Mutating a nanobody against a HipA N-terminal subdomain protein

The target was a HipA N-terminal subdomain 1 domain-containing protein from Microvirga: MTYSLTKLAIGSYDLWLDGKIIGSVVKGGSKDAPIWIAELLVNAPKQLPSPFTRAEYEFTTLGEVRKWLGLPVDSES

The starting nanobody, numbered sequentially like the target, was: QVQLQESGGGLVQAGGSLRLSCAASGSVISTGRVTWYRQAPGKQREWVATMYASGIKLYASSVEGRFTLSRDNAKNTVYLQMNSLKPEDTAVYYCNLVANLRQYWGQGTQVTVSS

Folding the sequences together gives this model.
């Protein structure tokens, strides 16, 4: 199982699992308290792919989402 | 199978308004993600706006402030209100729904903005 993110727009990503679109990663919240939401677009929450145990998670940064999904973090300079 | 039907396109003068509708045949709009794209002849398909399941709405910079998304869950429909239309908004507009591990596309509706 391999997650990937493809940028849809600034602050918005398509979330893929094994080549199938399953959800979104999108920036929300307010300008003073921004958040990132990882959401699954499924009707059957009892068969959710790891690490999801529910349809929606909030994070402070995109980097936290990537780490949680097991994706590479940005390369060091 | 969910089916999508776009409507509300047509010919309008610059500065005018149109409201596009994307209606689904099932009860999936409230739990899905709806994206509007547009494609002008000879150009690549362009992202316009997205209504997320969470209720977040994002717009392309070229339409922000002029276009507004809304959702009517009772009618299983997402609307795109297009104001202050410009000739460069001329395109076929498509809605895309992602729900239940699947993508659905409508056939498109033509929007033509004359100068």
């Amino acid at each position: 199982m391999t997650y990937s993110l493809t940028k849809l727009a600034i602050g918005s990503y398509d979330l893929w699992l094994d080549g199938k679109i399953i959800g979104s990663v999108v920036k929300g919240g307010s300008k003073d308290a921004p958040i990132w939401i990882a959401e699954l677009l499924v009707n059957a929450p009892k068969q959710l792919p790891s690490p999801f145990t529910r349809a929606e998670y909030e994070f402070t940064t995109l980097g936290e989402v990537r780490k949680w999904l097991g994706l590479p973090v940005d390369s060091e300079s | 199978q969910v089916q999508l039907q776009e409507s509300g396109g047509g010919l309008v003068q610059a500065g005018g308004s149109l409201r596009l509708s994307c209606a689904a045949s099932g009860s999936v709009i409230s739990t899905g993600r709806v994206t509007w794209y547009r494609q002008a002849p000879g150009k690549q398909r362009e992202w316009v706006a997205t209504m997320y399941a969470s209720g977040i709405k994002l717009y392309a910079s070229s339409v922000e402030g002029r276009f507004t998304l809304s959702r009517d869950n009772a009618k299983n429909t997402v609307y795109l209100q297009m104001n202050s239309l410009k000739p460069e908004d001329t395109a076929v507009y498509y809605c895309n729904l992602v729900a239940n591990l699947r993508q659905y596309w409508g056939q498109g509706t033509q929007v033509t903005v004359s100068s």

All structures and binding effects described here were computed rather than measured.

Round 1 changed the nanobody's glycine 32 to leucine, and the variant ranked lower than the starting design, which remained the baseline. Gly32, in the CDR1 loop, had only grazed target Leu41. The variant could not be placed reliably, perhaps because a bulky side chain did not fit there.

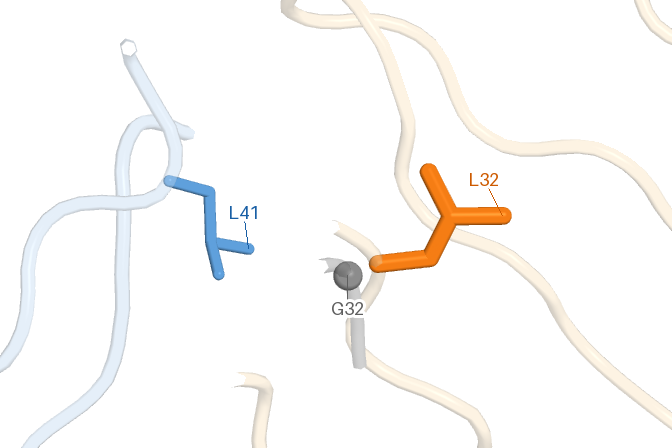
Glycine 32 to leucine near target Leu41, with the old side chain in gray, the new one in orange and target residues in blue. Each close-up shows one of several predicted models, with close polar atoms joined by dashes; some don't hold up in repeat predictions, and the text doesn't count them.

Round 2 changed threonine 31 to methionine in CDR1, which left the ranking about level and was not kept. Threonine had brushed target Leu41 and Asn43, whereas methionine found no consistent partner. New contacts elsewhere, from binder Ile29 to target Asn43 and binder Ser54 to target Glu39, brought no net advantage.

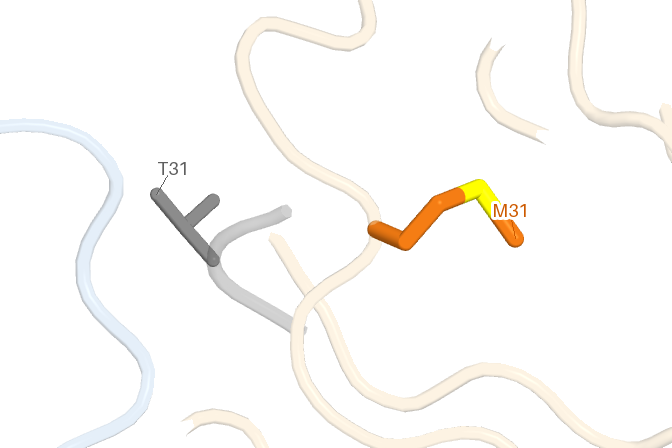
Threonine 31 to methionine, with the old binder overlaid on the new pose.

Round 3 combined tyrosine 52 to serine with asparagine 100 to phenylalanine, and the pair was disfavored by the calculation. In CDR2, Tyr52 had hydrogen-bonded to target Ser12 and lain against Ser24 and Val26. In CDR3, Asn100 had formed a backbone-to-backbone hydrogen bond with target Leu41. No dependable pose emerged; losing the ring was a plausible cause, but either mutation could have been responsible.

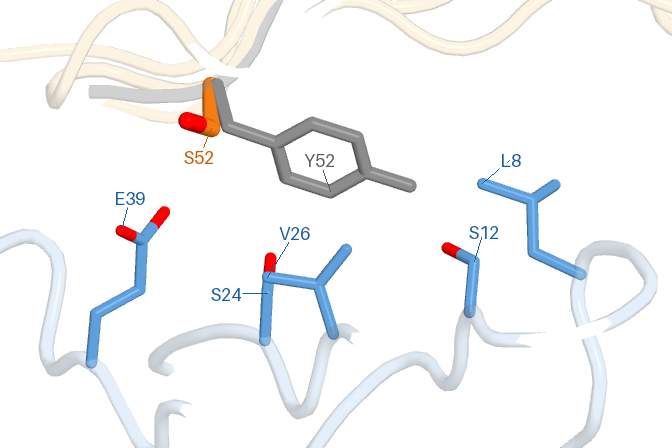
Tyrosine 52 to serine, overlaid on the earlier pose near target Ser12, Ser24 and Val26.

In round 4, threonine 31 to serine and leucine 101 to methionine came out ahead in the prediction, and both entered the baseline. Ser31 made a hydrogen bond to target Asn43, which threonine had hardly reached. Met101, in CDR3, kept leucine's contact with target Ile22 but not with Val42. The new bond may have helped, although neither mutation was tested alone.

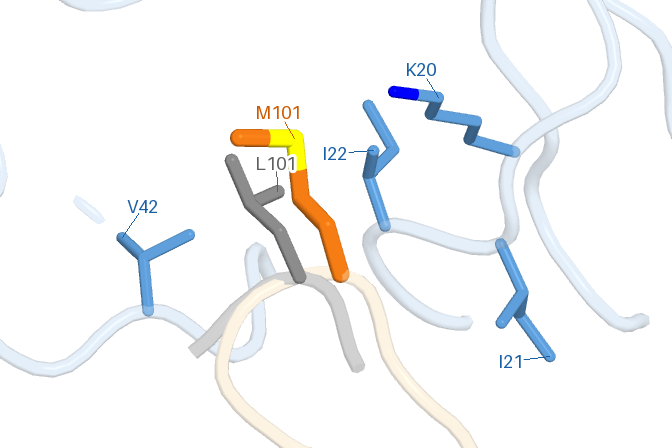
Leucine 101 to methionine near target Ile22 and Val42.

Round 5 paired threonine 50 to glutamate with tyrosine 52 to tryptophan; the variant ranked lower and was dropped. Thr50, in CDR2, had lightly touched target Leu8, while Tyr52 had bonded to Ser12 and rested on Ser24, Val26 and Glu39. The variant's placement was uncertain. A charge beside leucine or an oversized ring might each have disturbed the fit.

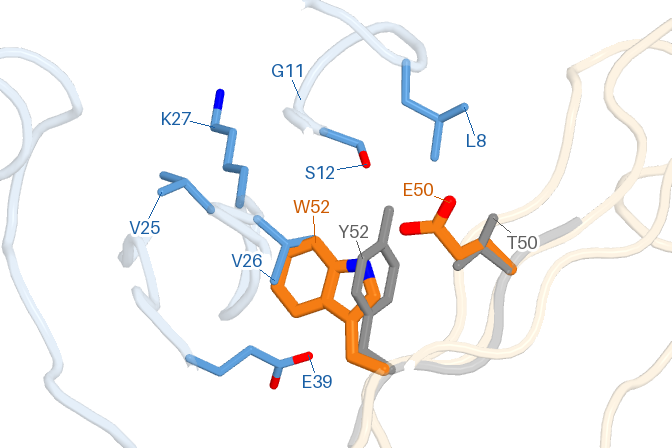
Tyrosine 52 to tryptophan and threonine 50 to glutamate, overlaid on the earlier pose near target Leu8, Ser12 and Val26.

The calculation favored round 6, tyrosine 52 to phenylalanine, which became the baseline. Removing the hydroxyl ended the hydrogen bond to target Ser12, but the ring packed against Leu8, Ser12, Ser24 and Val26. This partly hydrophobic patch apparently valued nonpolar contact more than that bond.

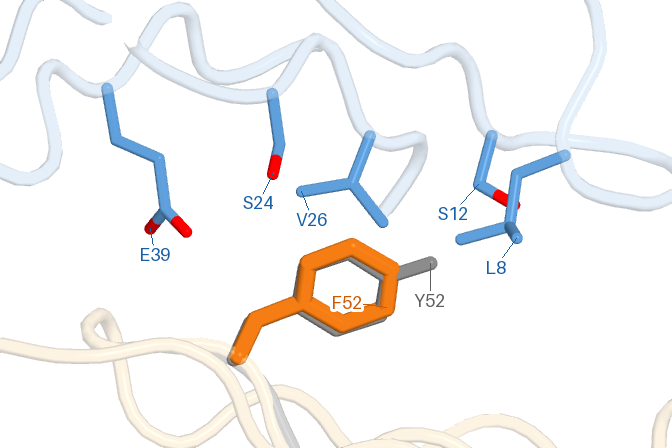
Tyrosine 52 to phenylalanine among target Leu8, Ser12, Ser24 and Val26.

With serine 31 to leucine and threonine 50 to arginine, round 7 fell far behind in the prediction. In the baseline model, Ser31 only skimmed target Leu41 and Asn43, and Thr50 lay against Leu8. The variant had no reliable pose. Crowding or charge beside target Leu8 could explain this, as in round 5, though position 50 was never changed alone.

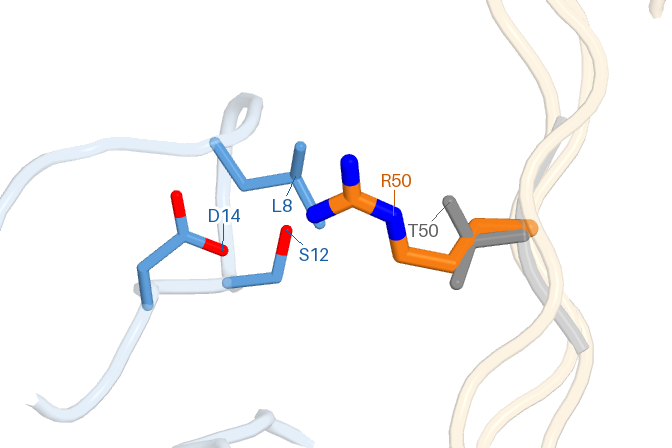
Threonine 50 to arginine, overlaid on the earlier pose near target Leu8, Ser12 and Asp14.

Round 8 changed alanine 53 to arginine in CDR2, ranked far higher and was carried forward. Alanine had offered only a backbone hydrogen bond to target Glu39. Arginine kept it, added hydrogen bonds to the backbone of Leu40 and Val42, and packed along Leu41; binder Ser31 also settled against target Asn43. Arginine's long stem and hydrogen-donating tip seemed well matched to a hydrophobic side chain flanked by backbone carbonyls.

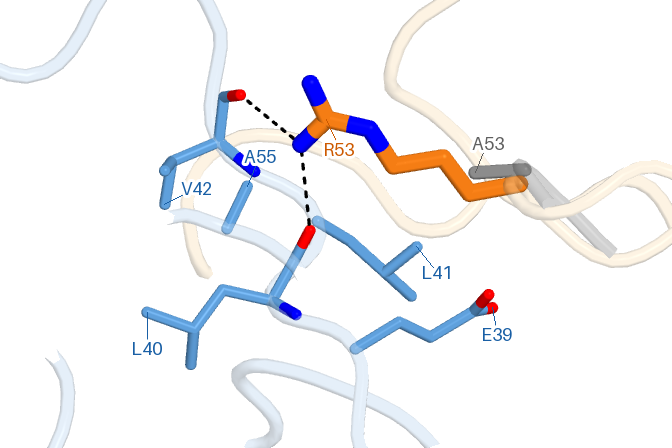
Alanine 53 to arginine beside target Glu39, Leu40, Leu41 and Val42.

Phenylalanine 52 to histidine, in round 9, came out behind in the prediction. Histidine hydrogen-bonded to target Ser12, Ser24 and Glu39 and still touched Val26, but lost phenylalanine's contact with Leu8. Binder Trp47 and Leu58 gained contacts, while binder Arg33 lost its bond to target Ser24. Polar groups must shed water to pair up, so the new bonds may not have repaid the lost packing.

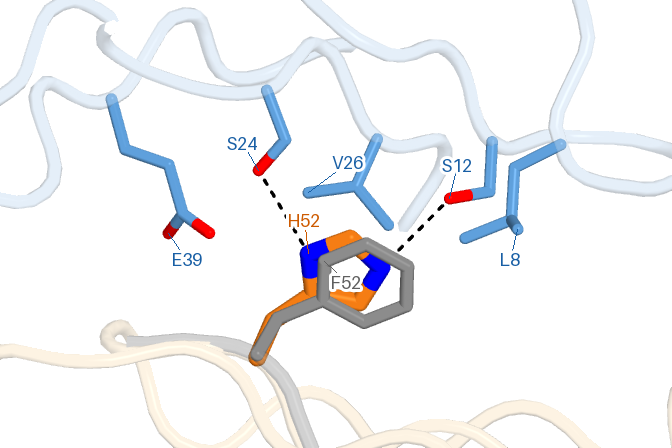
Phenylalanine 52 to histidine among target Leu8, Ser12, Ser24, Val26 and Glu39.

Round 10, serine 54 to aspartate, was strongly disfavored by the calculation. This CDR2 serine had rested on target Ile37 and made a backbone hydrogen bond to Glu39. The variant could not be positioned with confidence, possibly because its negative charge was repelled by target Glu39 and nearby Glu56.

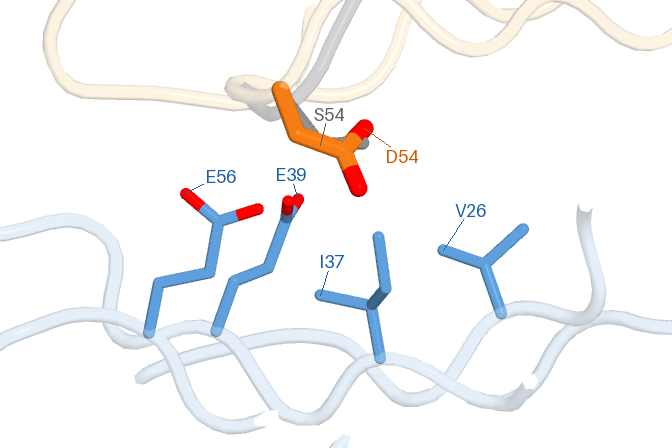
Serine 54 to aspartate, overlaid on the earlier pose near target Ile37, Glu39 and Glu56.

Round 11 introduced glycine 32 to aspartate and serine 54 to threonine, which together ranked lower. Asp32 scarcely reached target Leu41 and Asn43. Thr54 kept the backbone bond to target Glu39 but packed on Glu39 and Glu56 instead of Ile37. Binder Ile56 also lost target Ile37, and binder Ser31 and Asn100 lost target Asn43, suggesting that one or both larger side chains had shifted the loops.

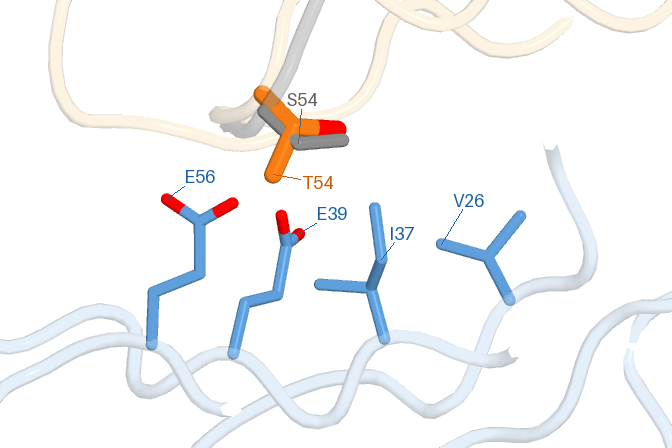
Serine 54 to threonine near target Ile37, Glu39 and Glu56.

Asparagine 100 to aspartate made no appreciable difference to the prediction in round 12, so the baseline stood. Both residues hydrogen-bonded to the backbone of target Leu41 and Asn43, and binder Ser31 gained a bond to target Asn43. The similarly shaped side chains appeared interchangeable, consistent with a role played partly by the main chain.

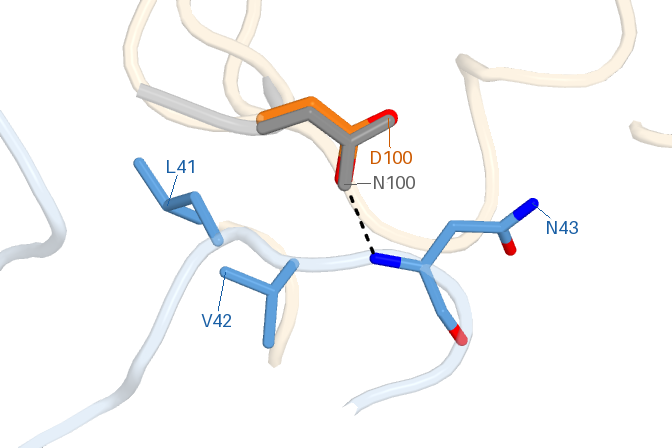
Asparagine 100 to aspartate beside target Leu41, Val42 and Asn43.

In round 13, serine 54 to alanine and methionine 101 to glycine were favored by the calculation and joined the baseline. Ala54 preserved serine's contacts with target Ile37 and Glu39, so the hydroxyl seemed dispensable. Gly101 gave up methionine's packing on target Ile22 and only brushed Lys20 and Ile21. The contacts did not explain the gain or show which mutation supplied it.

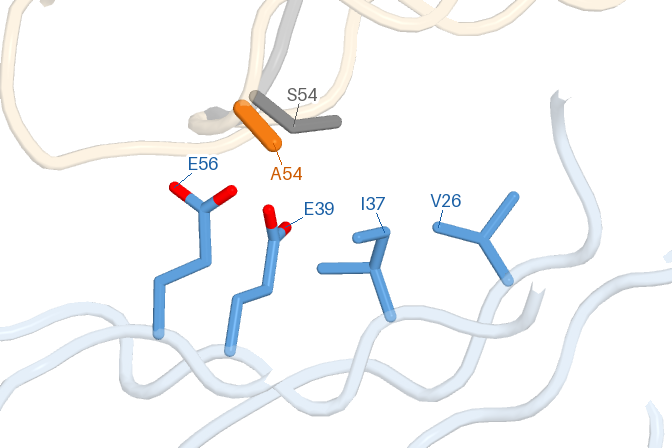
Serine 54 to alanine near target Val26, Ile37 and Glu39.

Round 14 changed phenylalanine 52 to asparagine and arginine 53 to histidine, and the variant ranked far lower. No trustworthy pose remained. Asparagine probably could not cover the target patch around Leu8 and Val26, and histidine was probably too short to reproduce arginine's bonds to target Leu40 and Val42, but their effects were not separated.

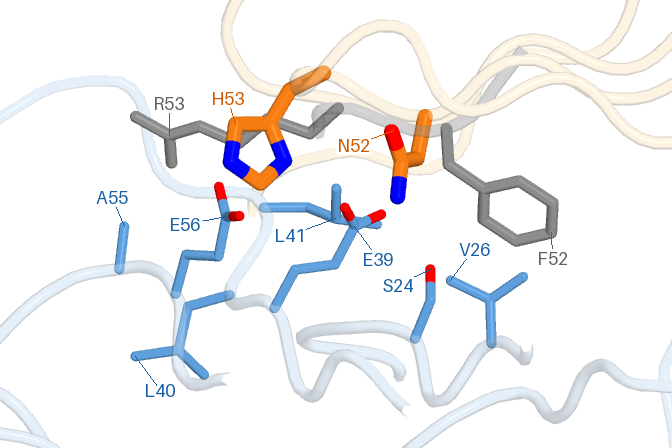
Arginine 53 to histidine and phenylalanine 52 to asparagine, overlaid on the earlier pose near target Val26, Glu39 and Leu41.

Round 15 returned arginine 53 to alanine and came out far behind in the prediction. Without the side chain that had engaged target Leu40, Leu41 and Val42, the model gave no convincing complex. Alanine had been tolerated in earlier designs, but this single reversal supported the lesson of round 8.

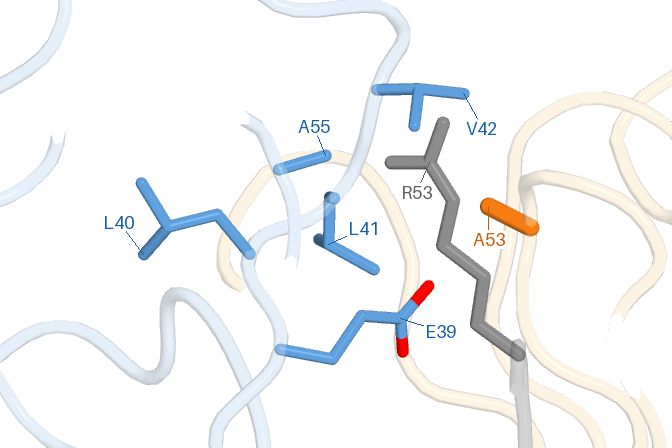
Arginine 53 to alanine beside target Glu39, Leu40, Leu41 and Val42.

The calculation heavily disfavored round 16, arginine 33 to valine. In CDR1, Arg33 had formed a salt bridge with target Asp14, hydrogen-bonded to Ser24 and packed against Leu8 and Leu41. Short, uncharged valine could supply neither polar interaction, which likely explained why its variant had no secure placement.

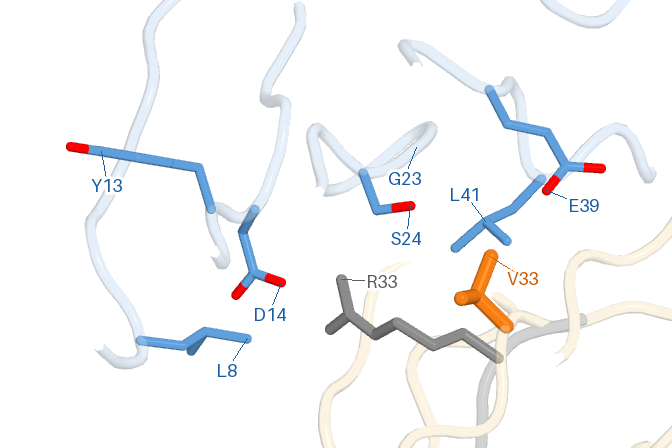
Arginine 33 to valine near target Leu8, Asp14, Ser24 and Leu41.

In round 17, valine 98 to leucine ranked lower than the baseline. Both residues packed from CDR3 against target Ile21 and Leu41, so the contacts offered no explanation. Valine's more compact shape may simply have fitted better.

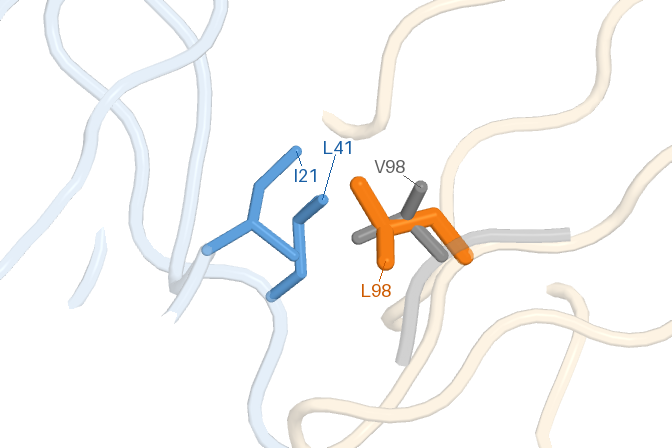
Valine 98 to leucine beside target Ile21 and Leu41.

Round 18 combined alanine 99 to threonine with glycine 101 to lysine and ranked far lower. Ala99 had only grazed target Leu41, and Gly101 had only grazed Lys20 and Ile21. The variant's pose was unreliable. Threonine may have distorted CDR3, or lysine may have been repelled by target Lys20; length alone was an unlikely cause, since position 101 had accommodated leucine and methionine.

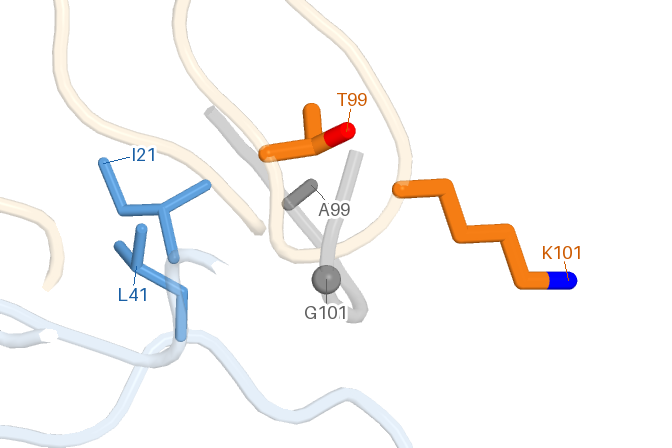
Glycine 101 to lysine and alanine 99 to threonine near target Ile21 and Leu41.

The best design was therefore that of round 13, carrying Ser31, Phe52, Arg53, Ala54 and Gly101. It ranked far higher than the start and had a confidently predicted interface. Its sequence was: QVQLQESGGGLVQAGGSLRLSCAASGSVISSGRVTWYRQAPGKQREWVATMFRAGIKLYASSVEGRFTLSRDNAKNTVYLQMNSLKPEDTAVYYCNLVANGRQYWGQGTQVTVSS

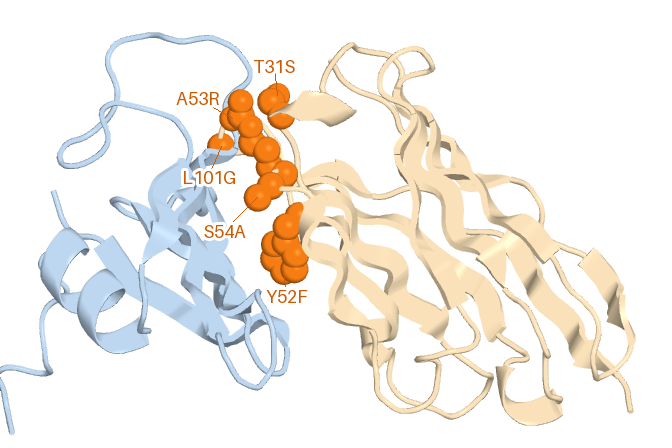
The whole final complex, with the target in pale blue, the binder in pale orange and side chains that differ from the start as orange spheres.

The predictions favored a binder built around three side chains: Arg33 to pair with target Asp14 and Ser24, Phe52 to cover target Leu8 and Val26, and Arg53 to lie along target Leu41 and bond to the neighboring backbone. They also favored a small, uncharged residue at binder position 54, valine at 98 against target Ile21 and Leu41, and asparagine or aspartate at 100 along the target backbone. Binder Trp47, Ile56, Leu58 and Gln103 added packing but were never varied.

The calculations argued against shortening either arginine, putting a more polar ring at 52, enlarging Val98 or Gly32, and placing a negative charge near target Glu39. Less certainly, because the mutations came in pairs, they disfavored long charged residues at 50 and lysine at 101.